Side-chain changes in a minibinder against a MaoC dehydratase

The target is a bacterial MaoC domain-containing protein dehydratase.

Target sequence: MAQEMARLFYEDLNIGDQDQSTGRTITETDVVSFAGLSGDFNNMHIDEEFAKKTVFGTRVAHGLCVLSIASGLWFTMQRLATIAFMGLEDWRFSKAVKFDDTIRITRNLVEKREHKRPNMGFLIFEVKVHNQADEVVQEGKWVILVQRKGS

Starting minibinder sequence: SREGREMIARLEMAIEQLYTMPPREALARAQELQGEVEEALRRALPEHRPAYERQLEILQNIIDEARAQLQ

The predicted pose of the binder on its target:
């Protein structure tokens, strides 16, 4: 209730506005659950004896598991009057995330696009997923449809 | 171009094979691929340069990971 009353509308945000999430440690439970949900049981994620022999030296999280958790971390930042998460643009997976790594996200508003309807607009954020060493492991743009005030 | 896109795809597949290699093999192969991508980048049309640059970033991350595992 109180968090909903503090949410920001399209007009409240300016290009260059930045925010940072809280951290989340990636656990074996997260990855095993995502394998069950997605059906992706590739040995890199589930077989430690196989993964020990790879360049990573241990199991790694699915890229999409990390992205799904990142989407939840979004809600630890300043809330927006979000209508919909409209899409990803140029999303890239650049560095593996291992079990017990801790991730957080940063966002930077880089573009505001007009919508045909006057009660909403698009906000385009550059989003980065960071590990505990502040290395970027995933990045790209998120396109968010947001309410205008008085709509 | 079609030729540029085919080269990018072939190099991408070779890079993806590194993920399952042992660290010593991955390091040697990544260094070879780094040279190949650099050569391709020198000859690349402007529209293809970003893909090669991303491949170089991934290759460097793999090289760094392999070196850490070998220490």
């Amino acid at each position: 209730m109180a968090q909903e009353m503090a949410r920001l509308f399209y007009e409240d945000l300016n290009i260059g506005d930045q925010d940072q999430s809280t951290g989340r440690t990636i656990t074996e439970t997260d990855v095993v659950s995502f394998a069950g949900l997605s059906g992706d049981f590739n040995n890199m994620h589930i077989d430690e004896e196989f993964a020990k022999k790879t360049v990573f030296g241990t199991r790694v999280a699915h890229g999409l598991c990390v992205l799904s958790i990142a989407s939840g971390l979004w809600f630890t930042m300043q809330r927006l009057a979000t209508i919909a998460f409209m899409g990803l643009e140029d999303w890239r997976f650049s560095k593996a995330v291992k079990f017990d790594d801790t991730i957080r996200i940063t966002r930077n508003l880089v573009e505001k696009r007009e919508h045909k309807r006057p009660n909403m607009g698009f906000l385009i954020f550059e989003v980065k997923v960071h590990n505990q060493a502040d290395e970027v492991v995933q990045e790209g743009k998120w396109v968010i449809l947001v309410q205008r005030k008085g709509s | 171009s079609r030729e540029g896109r085919e080269m990018i795809a072939r190099l991408e597949m070779a890079i993806e094979q590194l993920y399952t290699m042992p660290p010593r093999e991955a390091l040697a192969r990544a260094q070879e691929l780094q040279g190949e991508v650099e050569e391709a980048l020198r000859r690349a049309l402007p529209e293809h340069r970003p893909a090669y640059e991303r491949q170089l970033e991934i290759l460097q991350n793999i090289i760094d990971e392999a070196r850490a595992q070998l220490q």

All structures and binding effects described here, however plausible, are computed rather than measured.

Problem 1. The starting sequence is the working design until a variant replaces it. In its third helix, E65 lies against target V55 and F56 and forms a salt bridge with target K98, while R67 makes no lasting contact. What follows from E to D at position 65 with R to E at position 67?

Solution. The pair is predicted to destabilize the complex, and the binder can no longer be placed reliably. The shorter aspartate may struggle to reach K98, though either change could contribute.

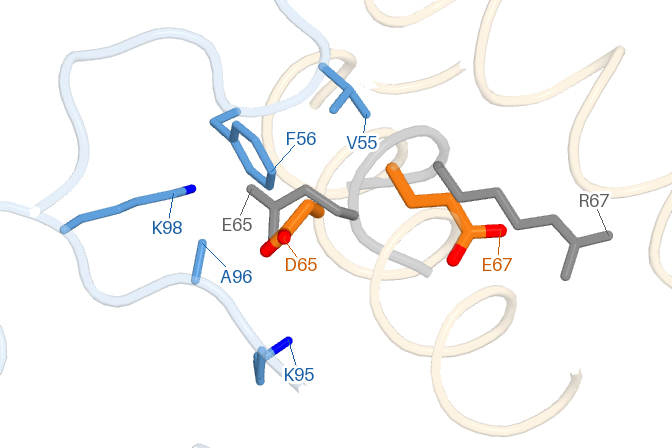
E to D at position 65 and R to E at position 67, with old side chains gray, new ones orange, and target residues including V55, F56 and K98 blue. These views use one predicted model apiece and draw its polar contacts as dashes; only those that persist from model to model count as bonds in the text.

Problem 2. Binder A26, in the second helix, rests against target V55. How does A to L at position 26 fare?

Solution. The calculation strongly disfavors it and finds no dependable binding arrangement. Alanine probably fits a space too tight for leucine.

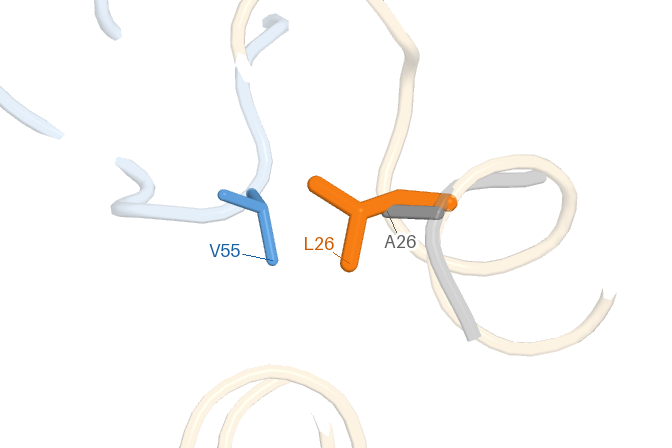
A to L at position 26, overlaid on the earlier pose beside target V55.

Problem 3. In the binder's third helix, R54 lies against target R92, and A66 grazes target V55. What is the effect of R to P at position 54 with A to E at position 66?

Solution. By the model, this variant is far less likely to bind, and its placement is uncertain. Proline may disrupt the helix, and glutamate may bring charge too near a nonpolar surface, but the trial cannot separate the two.

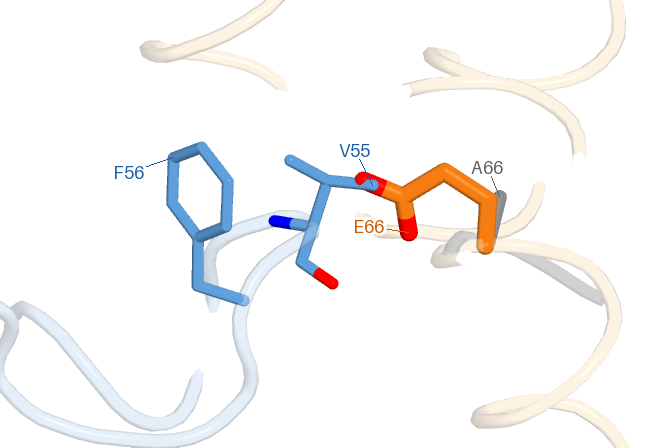
A to E at position 66, overlaid on the earlier pose near target V55 and F56.

Problem 4. Binder N61, in the third helix, hydrogen-bonds to the backbone of target S94, while E65 pairs with target K98. What happens with N to V at position 61 and E to R at position 65?

Solution. Binding is predicted to be much weaker, with no trustworthy pose. Valine's side chain cannot form a hydrogen bond, and arginine would face a like charge in K98. Either could account for the loss.

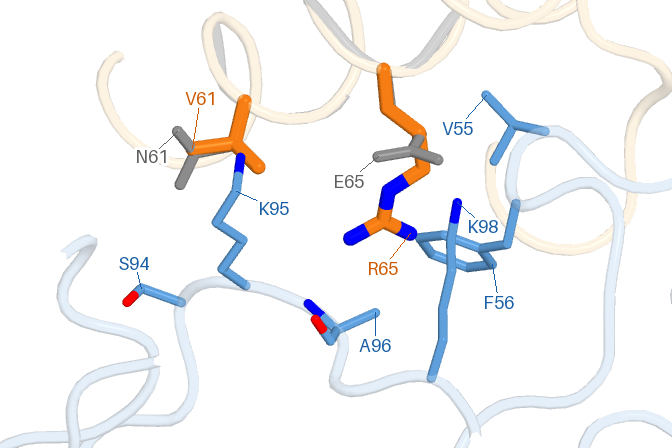
N to V at position 61 and E to R at position 65, overlaid on the earlier pose near target F56, S94 and K98.

Problem 5. Binder T20, in the first helix, sits against target F50. What does T to S at position 20 do?

Solution. The variant is inferior by the score. S20 keeps no consistent contact with the target, suggesting that threonine's methyl group supplies useful packing against the aromatic ring.

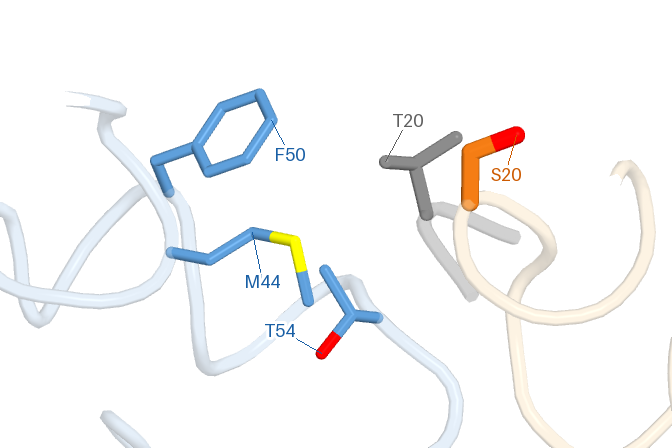
T to S at position 20, with target M44, F50 and T54.

Problem 6. Binder E65 meets both nonpolar target residues, V55 and F56, and the charged K98. How does E to M at position 65 compare?

Solution. It is predicted to destabilize the complex greatly, leaving the binding geometry unresolved. Methionine offers nonpolar surface but cannot form a salt bridge, so packing alone seems insufficient here.

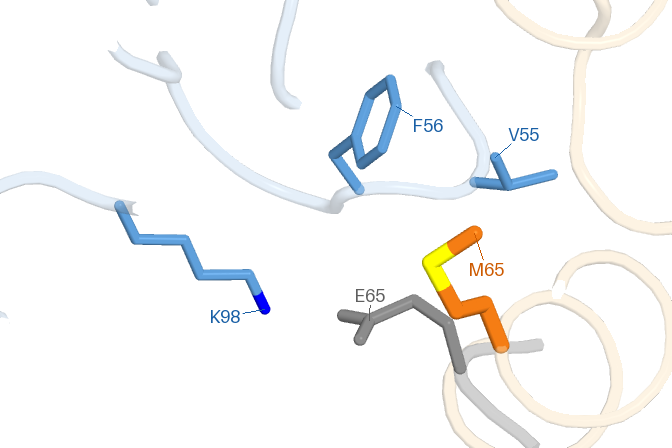
E to M at position 65, with target V55, F56 and K98.

Problem 7. The same binder glutamate reaches along target V55 and F56 to K98. What about E to T at position 65?

Solution. The variant is predicted to bind far more weakly, and no clear pose emerges. Threonine is short, uncharged and less suited to a helix, so it probably replaces neither the reach nor the charge.

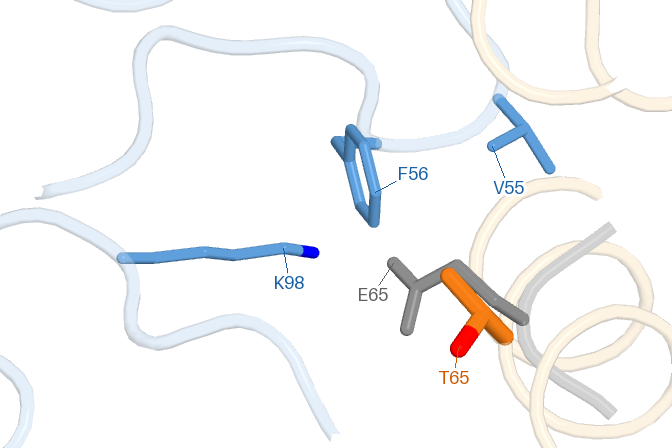
E to T at position 65, with target V55, F56 and K98.

Problem 8. Binder L18, in the first helix, only brushes target V55. What comes of L to R at position 18?

Solution. The change is heavily disfavored by the calculation, which cannot place the binder with confidence. So slight a contact does not explain this. Leucine may help hold the binder's helices together, a role that suits arginine poorly.

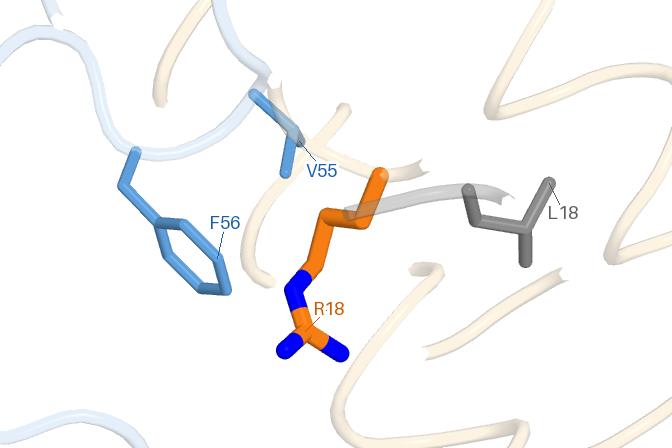
L to R at position 18, overlaid on the earlier pose near target V55 and F56.

Problem 9. Binder I58, in the third helix, lightly contacts target F93. How does I to R at position 58 fare?

Solution. Predicted binding is about the same, and the working design keeps isoleucine. R58 just reaches target S94, and its flexible chain may let the charge escape toward solvent.

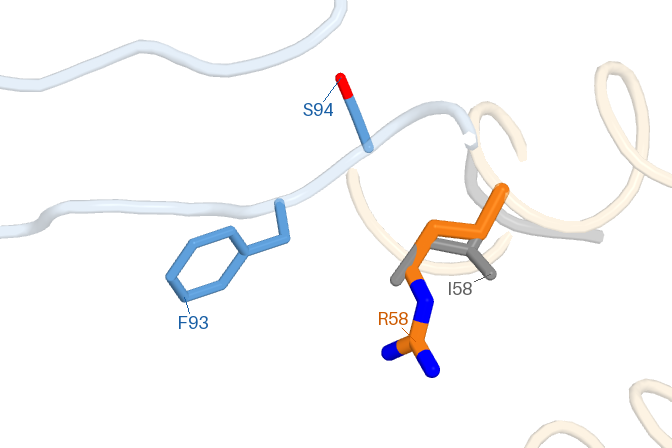
I to R at position 58, with target F93 and S94.

Problem 10. In the binder's third helix, I62 grazes target V55 and Q69 rests on target F56. What results from I to M at position 62 with Q to Y at position 69?

Solution. The pair is far inferior by the score and yields no reliable pose. Tyrosine could crowd the target loop, or methionine could alter the binder's internal packing; neither is tested alone.

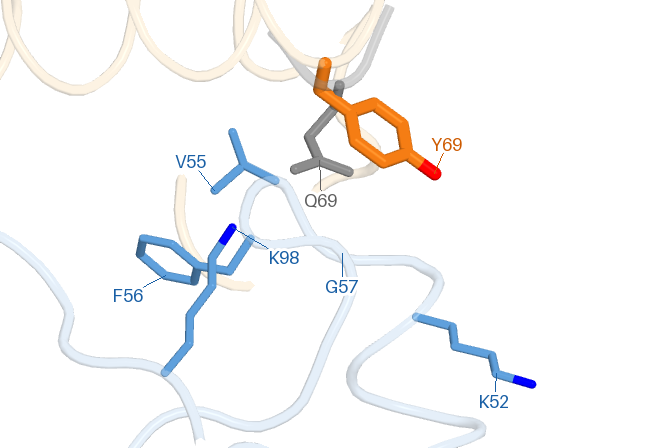
Q to Y at position 69, overlaid on the earlier pose near target V55, F56 and G57.

Problem 11. Binder I58 skims target F93, while Q60, on the same helix, has no regular target partner. What do I to V at position 58 and Q to R at position 60 do together?

Solution. They are predicted to stabilize the complex, and both enter the working design. V58 settles against target S94, while R60 makes no lasting contact. The smaller valine may let the helix sit closer, but an indirect contribution from arginine remains possible.

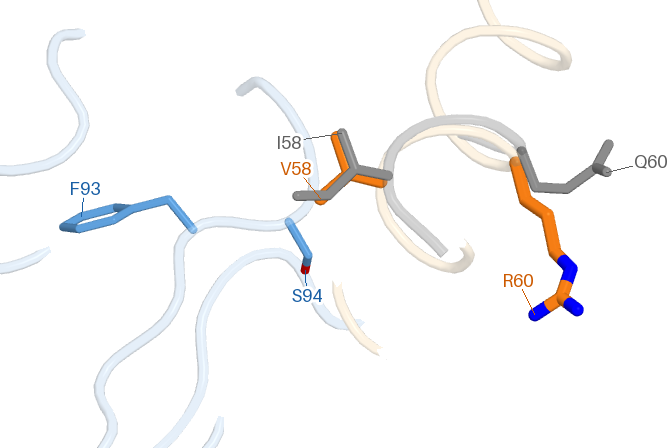
I to V at position 58 and Q to R at position 60, with target F93 and S94.

Problem 12. In the working design, T20 now lightly contacts target M44, F50 and T54. What is the effect of T to Y at position 20?

Solution. Binding becomes much less likely, by the model, and the pose is uncertain. The ring is probably too large for this recess. Together with the serine result, this suggests a narrow size preference.

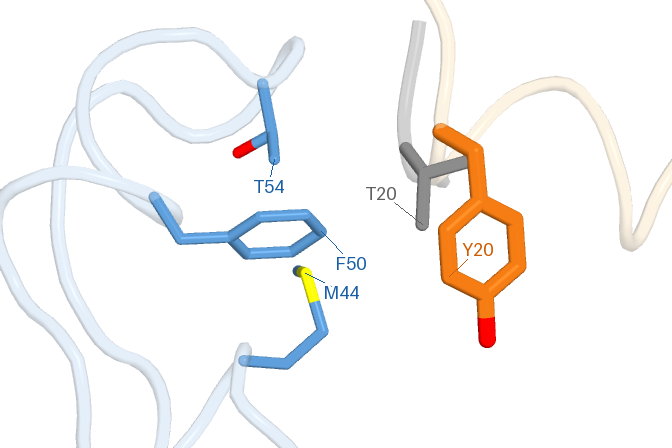
T to Y at position 20, overlaid on the earlier pose near target M44, F50 and T54.

Problem 13. Binder E65 retains its packing and its salt bridge to target K98, and Q69 both touches target F56 and hydrogen-bonds to its backbone. What follows from E to Q at position 65 with Q to M at position 69?

Solution. The calculation strongly disfavors the pair and gives no convincing arrangement. Glutamine lacks the charge for the salt bridge and methionine lacks the amide for the hydrogen bond, so both losses may matter.

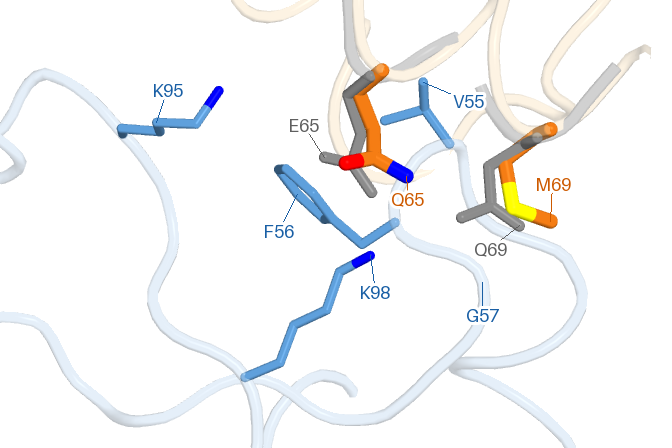
E to Q at position 65 and Q to M at position 69, with target V55, F56 and K98.

Problem 14. Binder N61 hydrogen-bonds to the backbone of target S94 and lies against target K95. How does N to W at position 61 compare?

Solution. Much weaker binding is predicted, and the new contacts cannot be assigned reliably. The bulky indole probably cannot reproduce asparagine's close approach to the backbone.

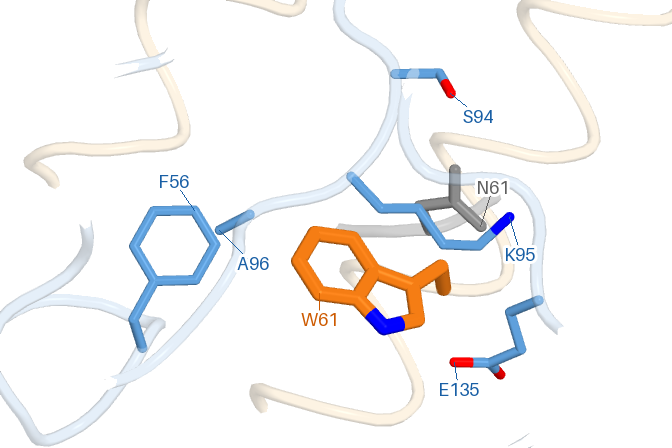
N to W at position 61, with target residues including S94, K95 and A96.

Problem 15. With binder N61 in the same place beside target S94 and K95, what does N to L at position 61 do?

Solution. This variant is far inferior by the score, with no well-defined pose. Leucine is close to asparagine in size but nonpolar, which points to the hydrogen bond as the feature that matters.

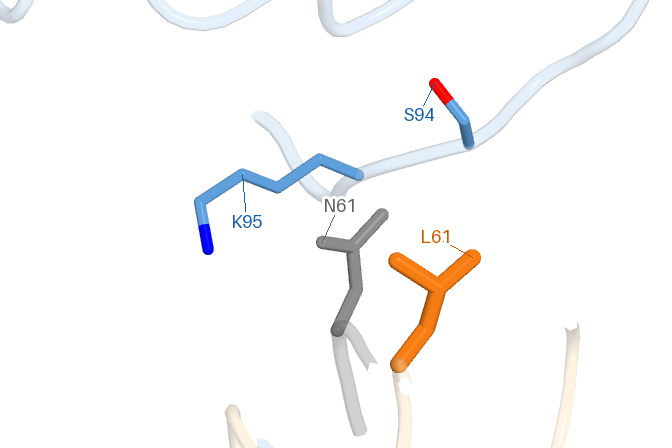
N to L at position 61, with target S94 and K95.

Problem 16. Binder Y19, in the first helix, leans on target F56. What happens with Y to M at position 19?

Solution. The variant is predicted to bind more tightly and becomes the working design. M19 also lies against F56, so the contacts alone do not explain the gain. A flexible nonpolar chain may fit the ring more comfortably.

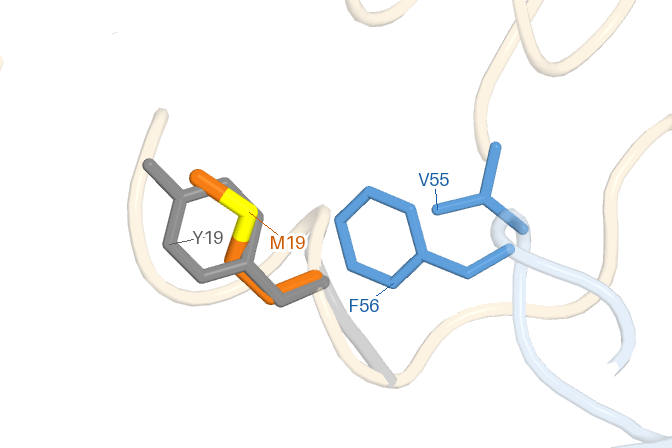
Y to M at position 19, with target V55 and F56.

Problem 17. Binder M19 contacts target F56, and binder R54 lies against target R92, close to its like charge. What results from M to Y at position 19 with R to G at position 54?

Solution. The calculation has no clear preference, so the working design stays as it is. Y19 contacts target M44 and F56, while G54 scarcely reaches R92. Since methionine is preferred when position 19 changes alone, relief of charge repulsion may be offsetting the return of tyrosine.

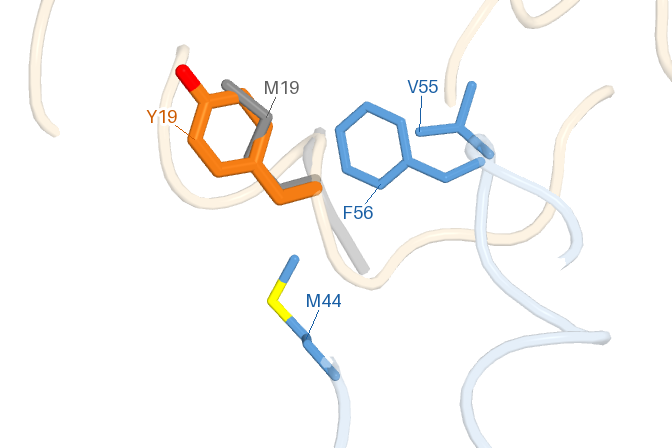
M to Y at position 19, with target M44, V55 and F56.

Problem 18. Binder T20 now nestles against target M44 and F50. Binder E57, in the third helix, touches target S94 and sits near the like charge of target E139. How do T to S at position 20 and E to H at position 57 fare?

Solution. Together they are predicted to destabilize the complex severely. S20 only brushes target F50 and T54, and H57 only brushes target S94 and V136. Looser packing at both sites may outweigh any relief of repulsion, although histidine's own effect is not isolated.

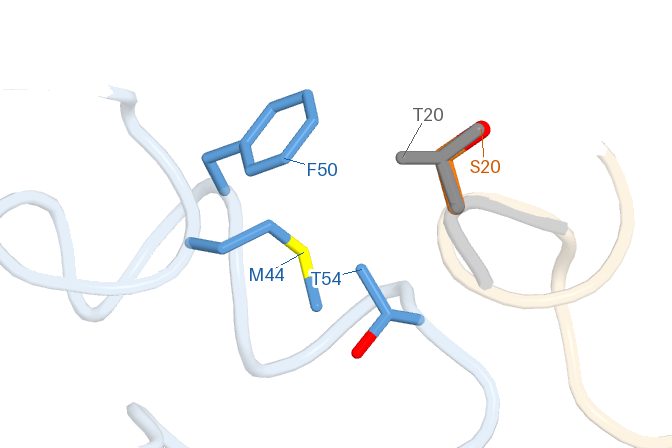
T to S at position 20, with target M44, F50 and T54.

Problem 19. Binder R54 still lies against the positively charged target R92. What is the effect of R to H at position 54?

Solution. The change is favored by the calculation and joins the working design. H54 keeps the contact with R92 and adds a hydrogen bond to the backbone of target F93. That bond, and reduced repulsion from a mostly neutral side chain, probably explain the gain.

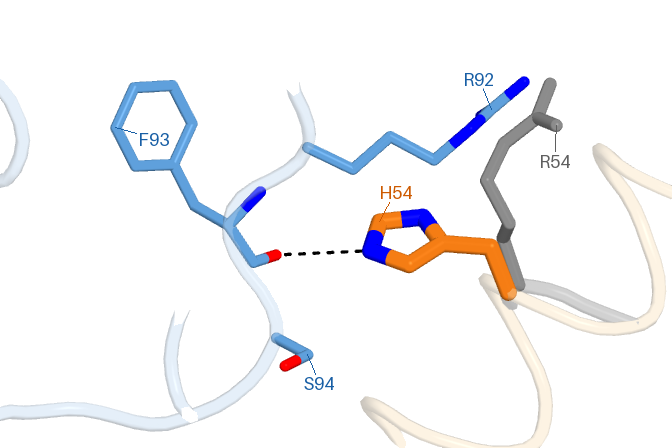
R to H at position 54, with target R92, F93 and S94.

The best design overall carries Y to M at position 19, R to H at position 54, I to V at position 58 and Q to R at position 60. It is predicted to bind far more tightly than the start, and its interface is modelled with confidence.

Final sequence: SREGREMIARLEMAIEQLMTMPPREALARAQELQGEVEEALRRALPEHRPAYEHQLEVLRNIIDEARAQLQ

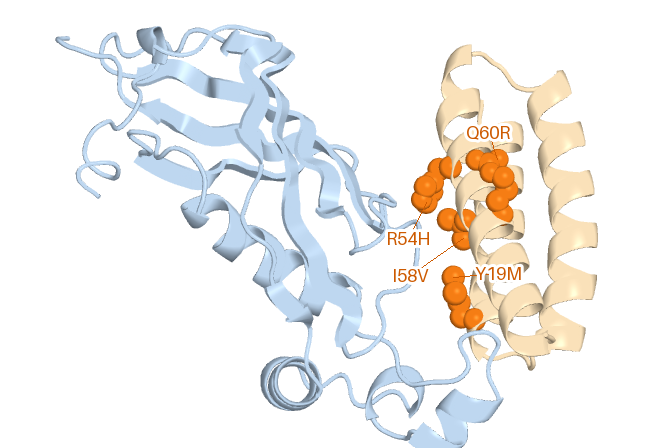
The whole final complex, with the target pale blue, the binder pale orange and side chains that differ from the start as orange spheres.

The predictions favor a binder that fits closely around the target's V55 and F56 loop. Binder P23 and a small A26 rest against V55, and the backbone of binder M21 hydrogen-bonds to that of V55. A flexible, nonpolar methionine at binder position 19 covers target M44 and F56, while threonine at position 20 suits target M44 and F50 better than serine or tyrosine does.

Along the binder's third helix, the predictions favor specific polar partners: glutamate at 65 for target K98, asparagine at 61 for the backbone of target S94, and histidine at 54 for the backbone of target F93. Binder Q69 bonds to the backbone of target F56, and binder E57 and V58 lie against target S94, although support for these three comes from paired changes.

The predictions argue against bulky side chains at binder positions 20 and 26, arginine at 18, nonpolar replacements at 61, and giving up glutamate at 65. Proline at 54 is also best avoided, on general helix chemistry and the evidence of one paired trial.